# Tuning a minibinder against a Burkholderiaceae AMP-binding protein

The target is an AMP-binding protein from Burkholderiaceae, possibly a single domain of it.

Target sequence: QVLVDFNRSEAPWPAERTVHQLFEAVVASRPEAIAVAHGQHALSYDALNRRANRIAHALIEIGVRPDQRVAISAERGIDTVAGLLGVLKAGAAYVPLDPAYPPARIEHMLRDSAPVALLTQAALADKL

Starting binder: MIIEWDGDDLRIKFPVSEKEKKEYKKYVKKFIIYGEAYFEEENGNNYIVFRFPDAEEFYKKYLQ

A model of the two together, with the target as the first chain:
Amino acid sequence: QVLVDFNRSEAPWPAERTVHQLFEAVVASRPEAIAVAHGQHALSYDALNRRANRIAHALIEIGVRPDQRVAISAERGIDTVAGLLGVLKAGAAYVPLDPAYPPARIEHMLRDSAPVALLTQAALADKL
Amino acid sequence: MIIEWDGDDLRIKFPVSEKEKKEYKKYVKKFIIYGEAYFEEENGNNYIVFRFPDAEEFYKKYLQ
């Protein structure tokens, strides 16, 4: 009997089975239901998933590798959620960045977190 | 799935059964590198919760 092989074939929780994979299961179950709403904007699970997938593909295309860090700087709302899901779908780690901090503090935080990419909104790009 | 803001923190919650809660309990702290994962009960329903910290908390906890 191969007891050790059996235990090793059943990982305790898929280590990378995270928020985005739980999210994808909901998308498969209820694609047309509203997943996120903020102000007068709303996206269904399917629409949010498609947007997050596009972000993930863009990150991979520019060279983001698994376990690297991607900073996100966006206003509270749908863009932050889509960006977060996109970063996680790409296998990367999310790092929050506050554009309102003084430039020296932002520089210090970027140096310490060493993100390989930054996701931001067009309205915020000049401040970063 | 429930998405909510707790102050500047983003929380994403998924409903879980009692069976799933029991199975996930040992490993829940390993689901997220930056932030926290834990269980929450609300109005008789169980949730696994993923909390993503704001920038100030992130820096203090993970970058020093």

Every structure and every effect on binding described here comes from computation, not experiment.

## Trial 1: Positions 26 and 55

Q: The binder gets arginine in place of Lys26, which has no stable target contact, and serine in place of Ala55, which rests against the target's Leu97 and Tyr101. How does the interaction change?

A: The predicted interaction is enhanced, and this design becomes the incumbent. Ser55 keeps the Tyr101 contact and hydrogen-bonds to the target backbone at Pro96, Leu97 and Asp98, while Arg26 makes no lasting contact. A small hydroxyl plausibly suits that loop, though neither substitution is tested alone.

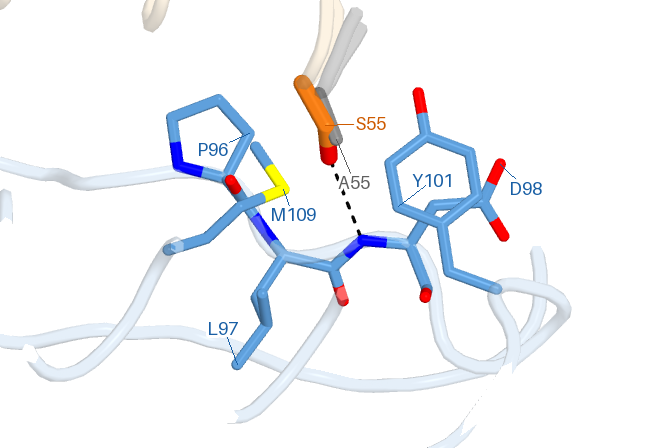
Serine in place of Ala55 near Pro96, Leu97, Asp98 and Tyr101, with the old side chain gray, the new one orange and target residues blue. Only one of the repeated predictions is pictured each time, with dashes for its possible hydrogen bonds; the text goes by what most predictions agree on, which may be fewer bonds.

## Trial 2: Position 10

Q: The binder's Leu10 grazes the target's Leu84. What does alanine in its place do to binding?

A: It erodes predicted binding. Ala10 loses touch with the target, and the binder's Tyr34 and Tyr59 lose hydrogen bonds to target Arg69 and Asp112. Leucine may brace the binder from within.

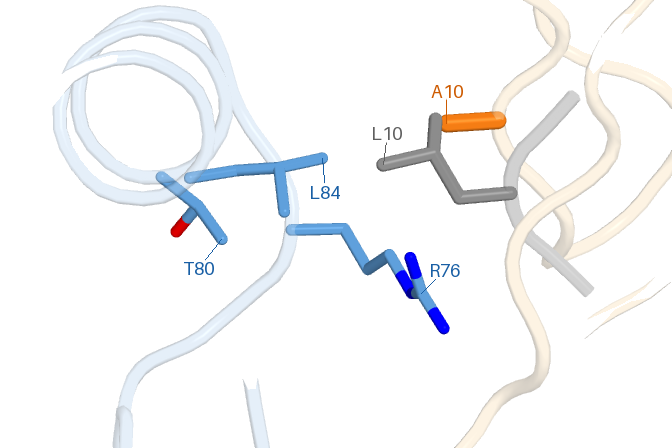
Alanine in place of Leu10, with target Arg76, Thr80 and Leu84.

## Trial 3: Position 8

Q: The binder's Asp8 forms a salt bridge with the target's Arg76. Is tryptophan in its place likely to make the binder stickier?

A: No, it is predicted to be less sticky. Trp8 lies against Arg76, but that apparently cannot replace the pairing of opposite charges.

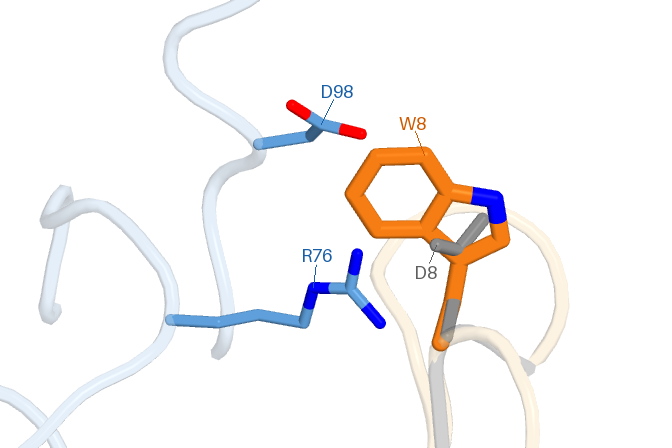
Tryptophan in place of Asp8, with target Arg76 and Asp98.

## Trial 4: Positions 30 and 52

Q: The binder takes arginine in place of Lys30, which has no lasting target contact, and tyrosine in place of Phe52, which nestles among the target's Val19, Leu84, Leu88 and Tyr94. What is the expected affinity change?

A: A predicted decrease. Arg30 finds no steady partner, and Tyr52 keeps only Leu84 and Tyr94. A hydroxyl may sit poorly in this greasy pocket, but either substitution could be responsible.

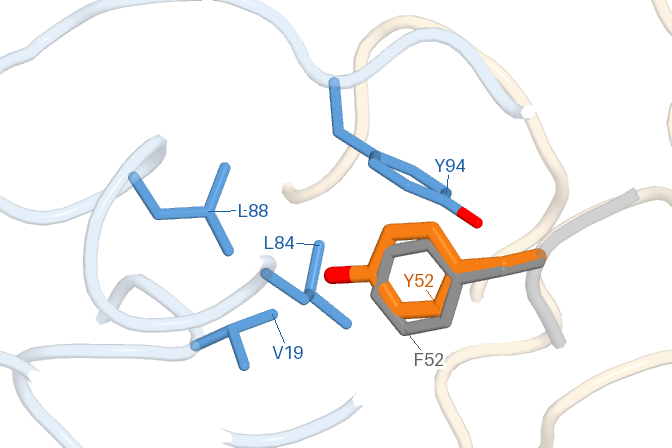
Tyrosine in place of Phe52, with target Val19, Leu84, Leu88 and Tyr94.

## Trial 5: Position 54

Q: The binder's Asp54 just brushes the target's Pro96. How does serine in its place alter the interaction?

A: The modelled interaction is enhanced, so Ser54 joins Arg26 and Ser55 in the incumbent. It too only brushes Pro96, while the binder's Ile33 now meets target Ala93. These contacts do not clearly explain the gain.

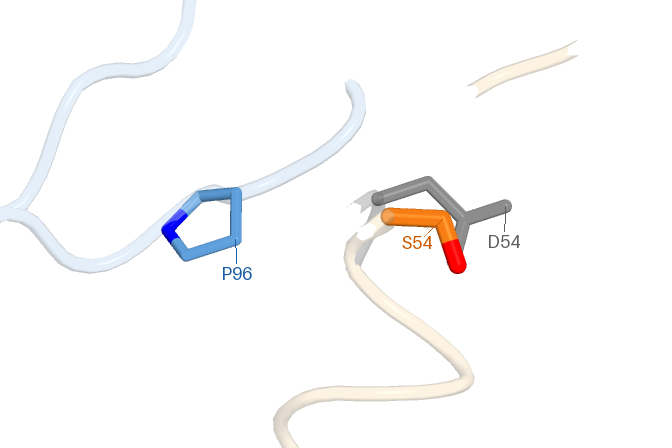
Serine in place of Asp54, with target Pro96.

## Trial 6: Position 14

Q: The binder's Phe14 leans on Leu22, Phe23 and Val26 of a target helix. How does isoleucine in its place change binding?

A: It sharply erodes predicted binding. Ile14 reaches only Leu22. Although still hydrophobic, it seems too short to cover the patch the ring spans.

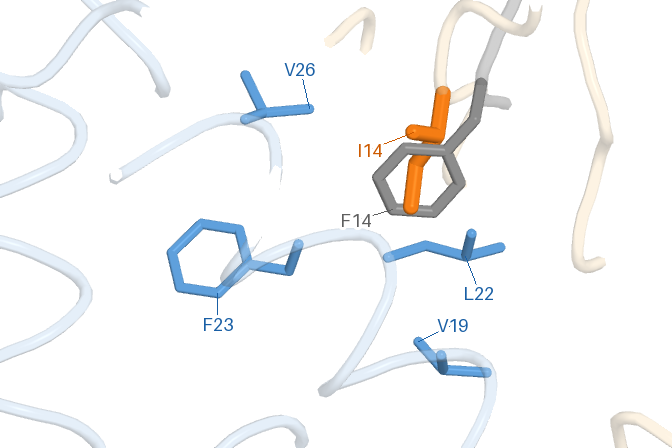
Isoleucine in place of Phe14, with target Val19, Leu22, Phe23 and Val26.

## Trial 7: Position 31

Q: The binder's Phe31 skims the target's Pro14, Arg17, Thr18 and Val19. Is methionine in its place likely to make the binder stickier?

A: Yes, it is predicted to be stickier, and Met31 enters the incumbent. It settles against target Thr18 and Leu22, and the binder's Lys30 gains a salt bridge with target Glu16. A flexible chain probably fits where the rigid ring could not.

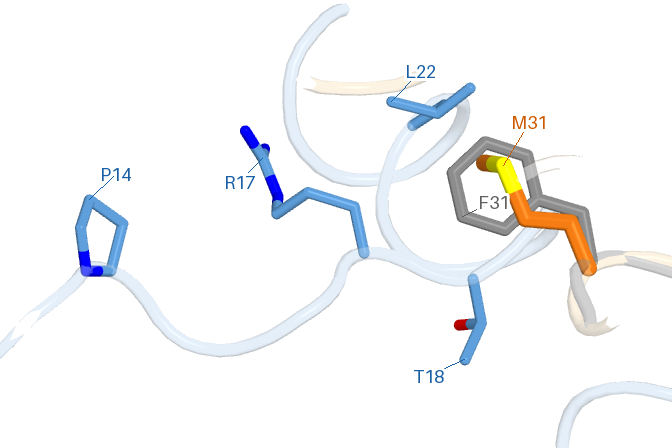
Methionine in place of Phe31, with target Pro14, Arg17, Thr18 and Leu22.

## Trial 8: Positions 5 and 46

Q: The binder receives proline in place of Trp5, which covers the target's Arg76, Gly77 and Thr80, and leucine in place of Asn46, which has no stable target contact. What should happen to affinity?

A: A decrease is predicted. Neither new residue holds on to the target. Losing tryptophan's broad surface is the likely cost, and proline may disturb its strand, but the substitutions are not separated.

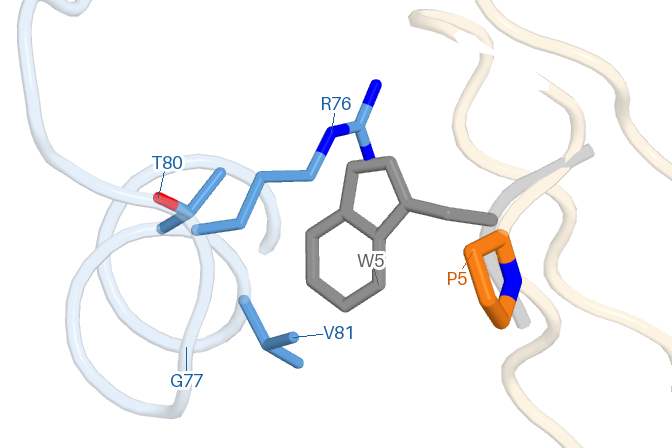
Proline in place of Trp5, with target Arg76, Gly77, Thr80 and Val81.

## Trial 9: Position 50

Q: The binder's Phe50 sits against the target's Val19 and Leu22. How does tyrosine in its place alter the interaction?

A: The computed interaction is greatly diminished. Tyr50 keeps both contacts and adds a hydrogen bond to the backbone of target Arg17, but the binder's Lys30 loses its salt bridge with Glu16. Accommodating the hydroxyl may cost more than the new bond repays.

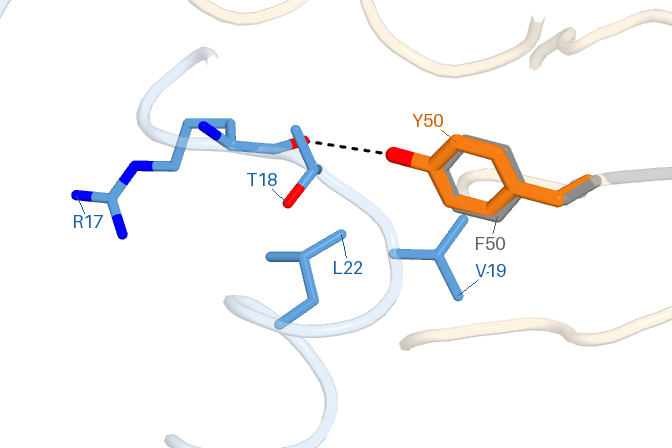
Tyrosine in place of Phe50, with target Arg17, Thr18, Val19 and Leu22.

## Trial 10: Position 52

Q: In the incumbent, Phe52 contacts the target's Leu84, Leu88 and Tyr94. What does arginine in its place do to binding?

A: It severely erodes predicted binding, and the binder docks differently. Arg52 now lies against target Arg76 and Pro96 and forms a salt bridge with Asp98. The hydrophobic pocket probably cannot accept a charge.

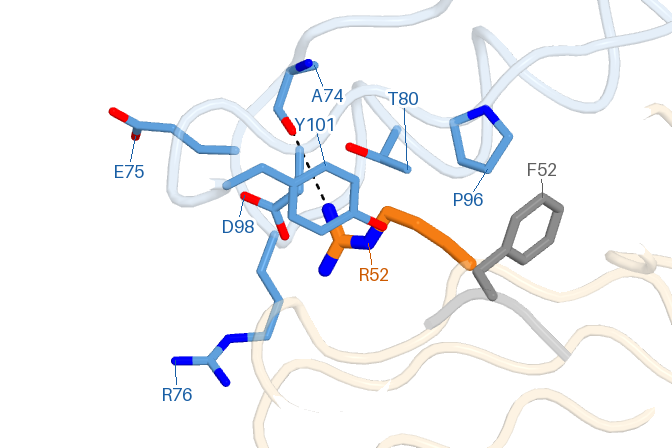
Arginine in place of Phe52, with the old binder overlaid on the new pose near target Arg76, Pro96 and Asp98.

## Trial 11: Position 52

Q: Is isoleucine in place of the binder's Phe52, against the same Leu84, Leu88 and Tyr94, likely to make it stickier?

A: No, it is predicted to be far less sticky. Ile52 keeps Leu84 and Tyr94 but misses Leu88. Taken with tyrosine and arginine, this suggests the pocket needs both the shape and the nonpolar character of phenylalanine.

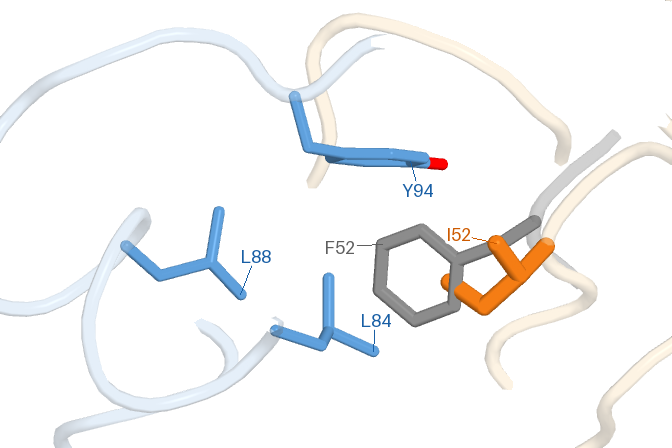
Isoleucine in place of Phe52, with target Leu84, Leu88 and Tyr94.

## Trial 12: Position 3

Q: The binder's Ile3 touches the target's Val36 and Val81. What affinity change is expected with tryptophan in its place?

A: A predicted decrease. Trp3 touches the same valines, while the binder's Trp5 slips off target Gly77. The extra bulk may nudge the strand without gaining a partner.

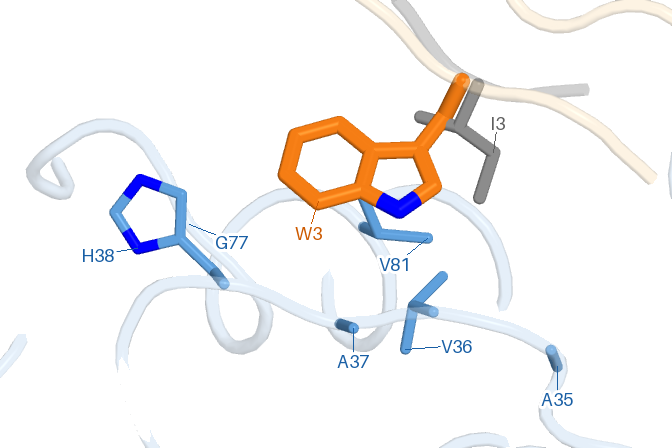
Tryptophan in place of Ile3, with target Val36, Gly77 and Val81.

## Trial 13: Position 34

Q: The binder's Tyr34 hydrogen-bonds to the target's Arg69 and rests on Ala93. How does phenylalanine in its place alter the interaction?

A: It leaves the predicted interaction essentially unaltered, and the incumbent keeps Tyr34. Phe34 gives up the hydrogen bond but lies against both residues, so the ring appears to matter more than the hydroxyl.

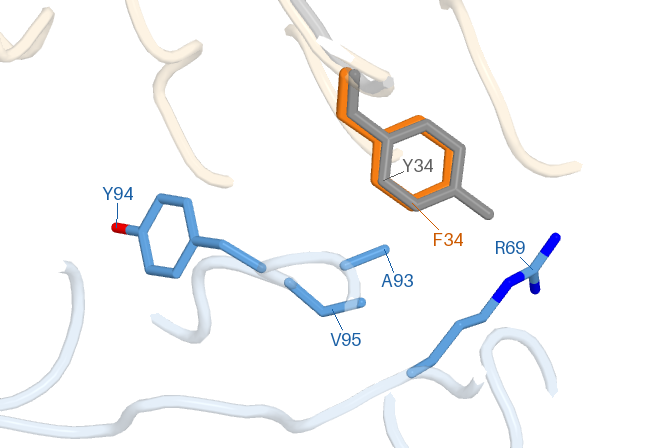
Phenylalanine in place of Tyr34, with target Arg69 and Ala93.

## Trial 14: Positions 5 and 31

Q: The binder gets serine in place of Trp5, which lies over the target's Arg76, Gly77 and Thr80, and asparagine in place of Met31, which touches Thr18 and Leu22. How does binding change?

A: Predicted binding is heavily eroded. Ser5 hydrogen-bonds to target Arg76 and Asn31 to the Arg17 backbone, but their positions lose contact with Gly77, Thr80 and Leu22. The new bonds seem a poor trade for nonpolar packing, though each substitution's share is unknown.

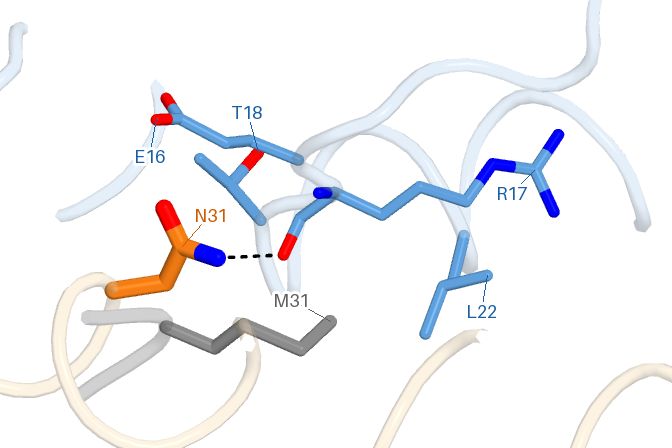
Asparagine in place of Met31, with target Glu16, Arg17, Thr18 and Leu22.

## Trial 15: Position 31

Q: Is leucine in place of the binder's Met31, which meets target Thr18 and Leu22, likely to make it stickier?

A: No, it is predicted to be less sticky. Leu31 keeps only Thr18. The binder's Tyr24 also loses target Leu22, and its Lys30 loses Glu16. Of the residues tried here, only methionine reaches Leu22, probably because it is long and unbranched.

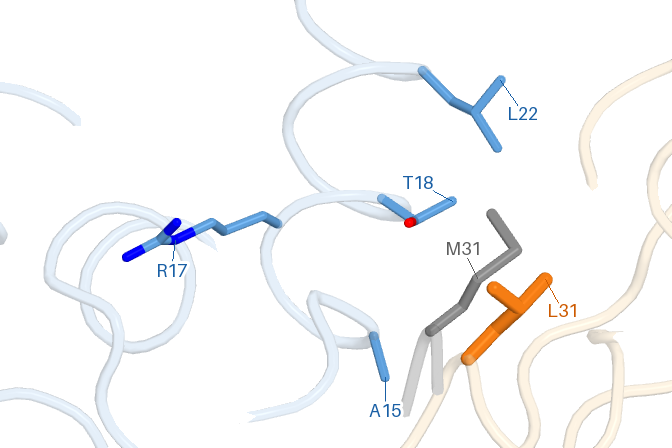
Leucine in place of Met31, with target Arg17, Thr18 and Leu22.

## Trial 16: Position 8

Q: What affinity change is expected with tyrosine in place of the binder's Asp8, the salt-bridge partner of target Arg76?

A: A large predicted decrease, with the binder in a different pose. Tyr8 holds Arg76 only through a backbone hydrogen bond. As with tryptophan, the missing negative charge is a likely cause.

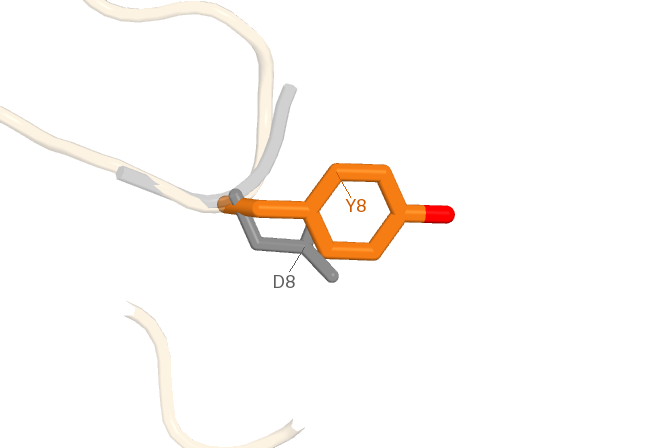
Tyrosine in place of Asp8, with the old binder overlaid on the new pose and no target residue close enough to draw.

## Trial 17: Position 33

Q: The binder's Ile33 rests on the target's Ala93. How does alanine in its place alter the interaction?

A: The modelled interaction is about the same, and the incumbent keeps Ile33. Ala33 hardly reaches Ala93, suggesting that this contact contributes little.

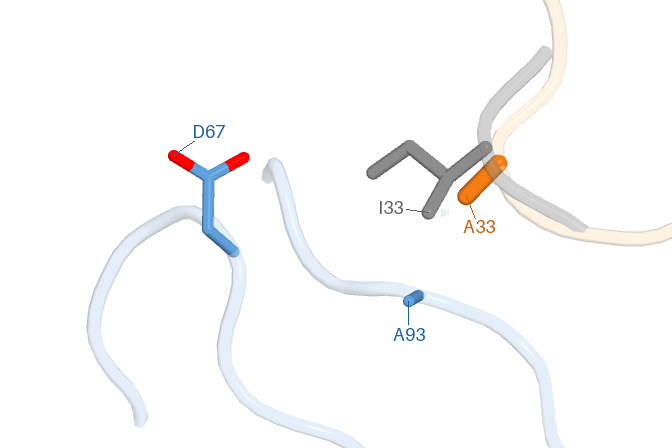
Alanine in place of Ile33, with target Asp67 and Ala93.

## What this target wants

The best design carries arginine in place of Lys26, methionine in place of Phe31, serine in place of Asp54 and serine in place of Ala55. It is predicted to bind far better than the starting binder, with a confidently modelled interface.

Final binder: MIIEWDGDDLRIKFPVSEKEKKEYKRYVKKMIIYGEAYFEEENGNNYIVFRFPSSEEFYKKYLQ

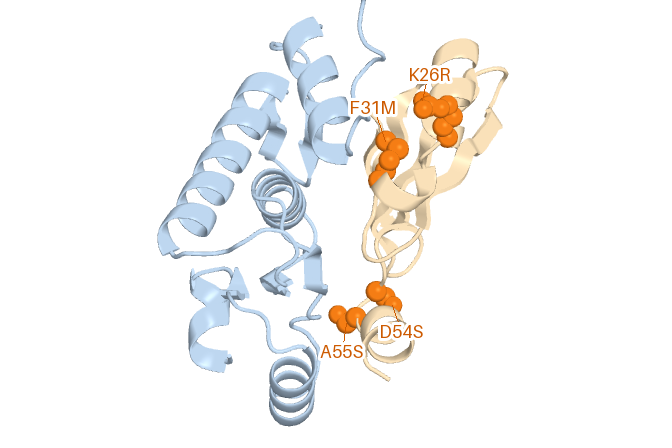
The final complex, with the target pale blue, the binder pale orange and side chains that differ from the start as orange spheres.

The predictions favor a closely fitted hydrophobic center. On the binder, that means phenylalanines at 14 and 50 against the target helix bearing Leu22, another at 52 among Leu84, Leu88 and Tyr94, and flexible methionine at 31. Ile3 and Leu10 are worth keeping, as is probably Trp5, which is only replaced in paired substitutions.

Around that center, they favor a negative charge at binder position 8 facing target Arg76, serine at 54, and probably a small hydroxyl at 55 for the backbone of target Pro96 to Asp98. Positions 33 and 34 tolerate alanine and phenylalanine, respectively. The binder's Met1, Phe58, Tyr59 and Leu63 also contact the target but go untested.

The predictions argue against shrinking the central rings, adding polar or charged groups to them, enlarging position 3, or giving up the Arg76 salt bridge for aromatic bulk.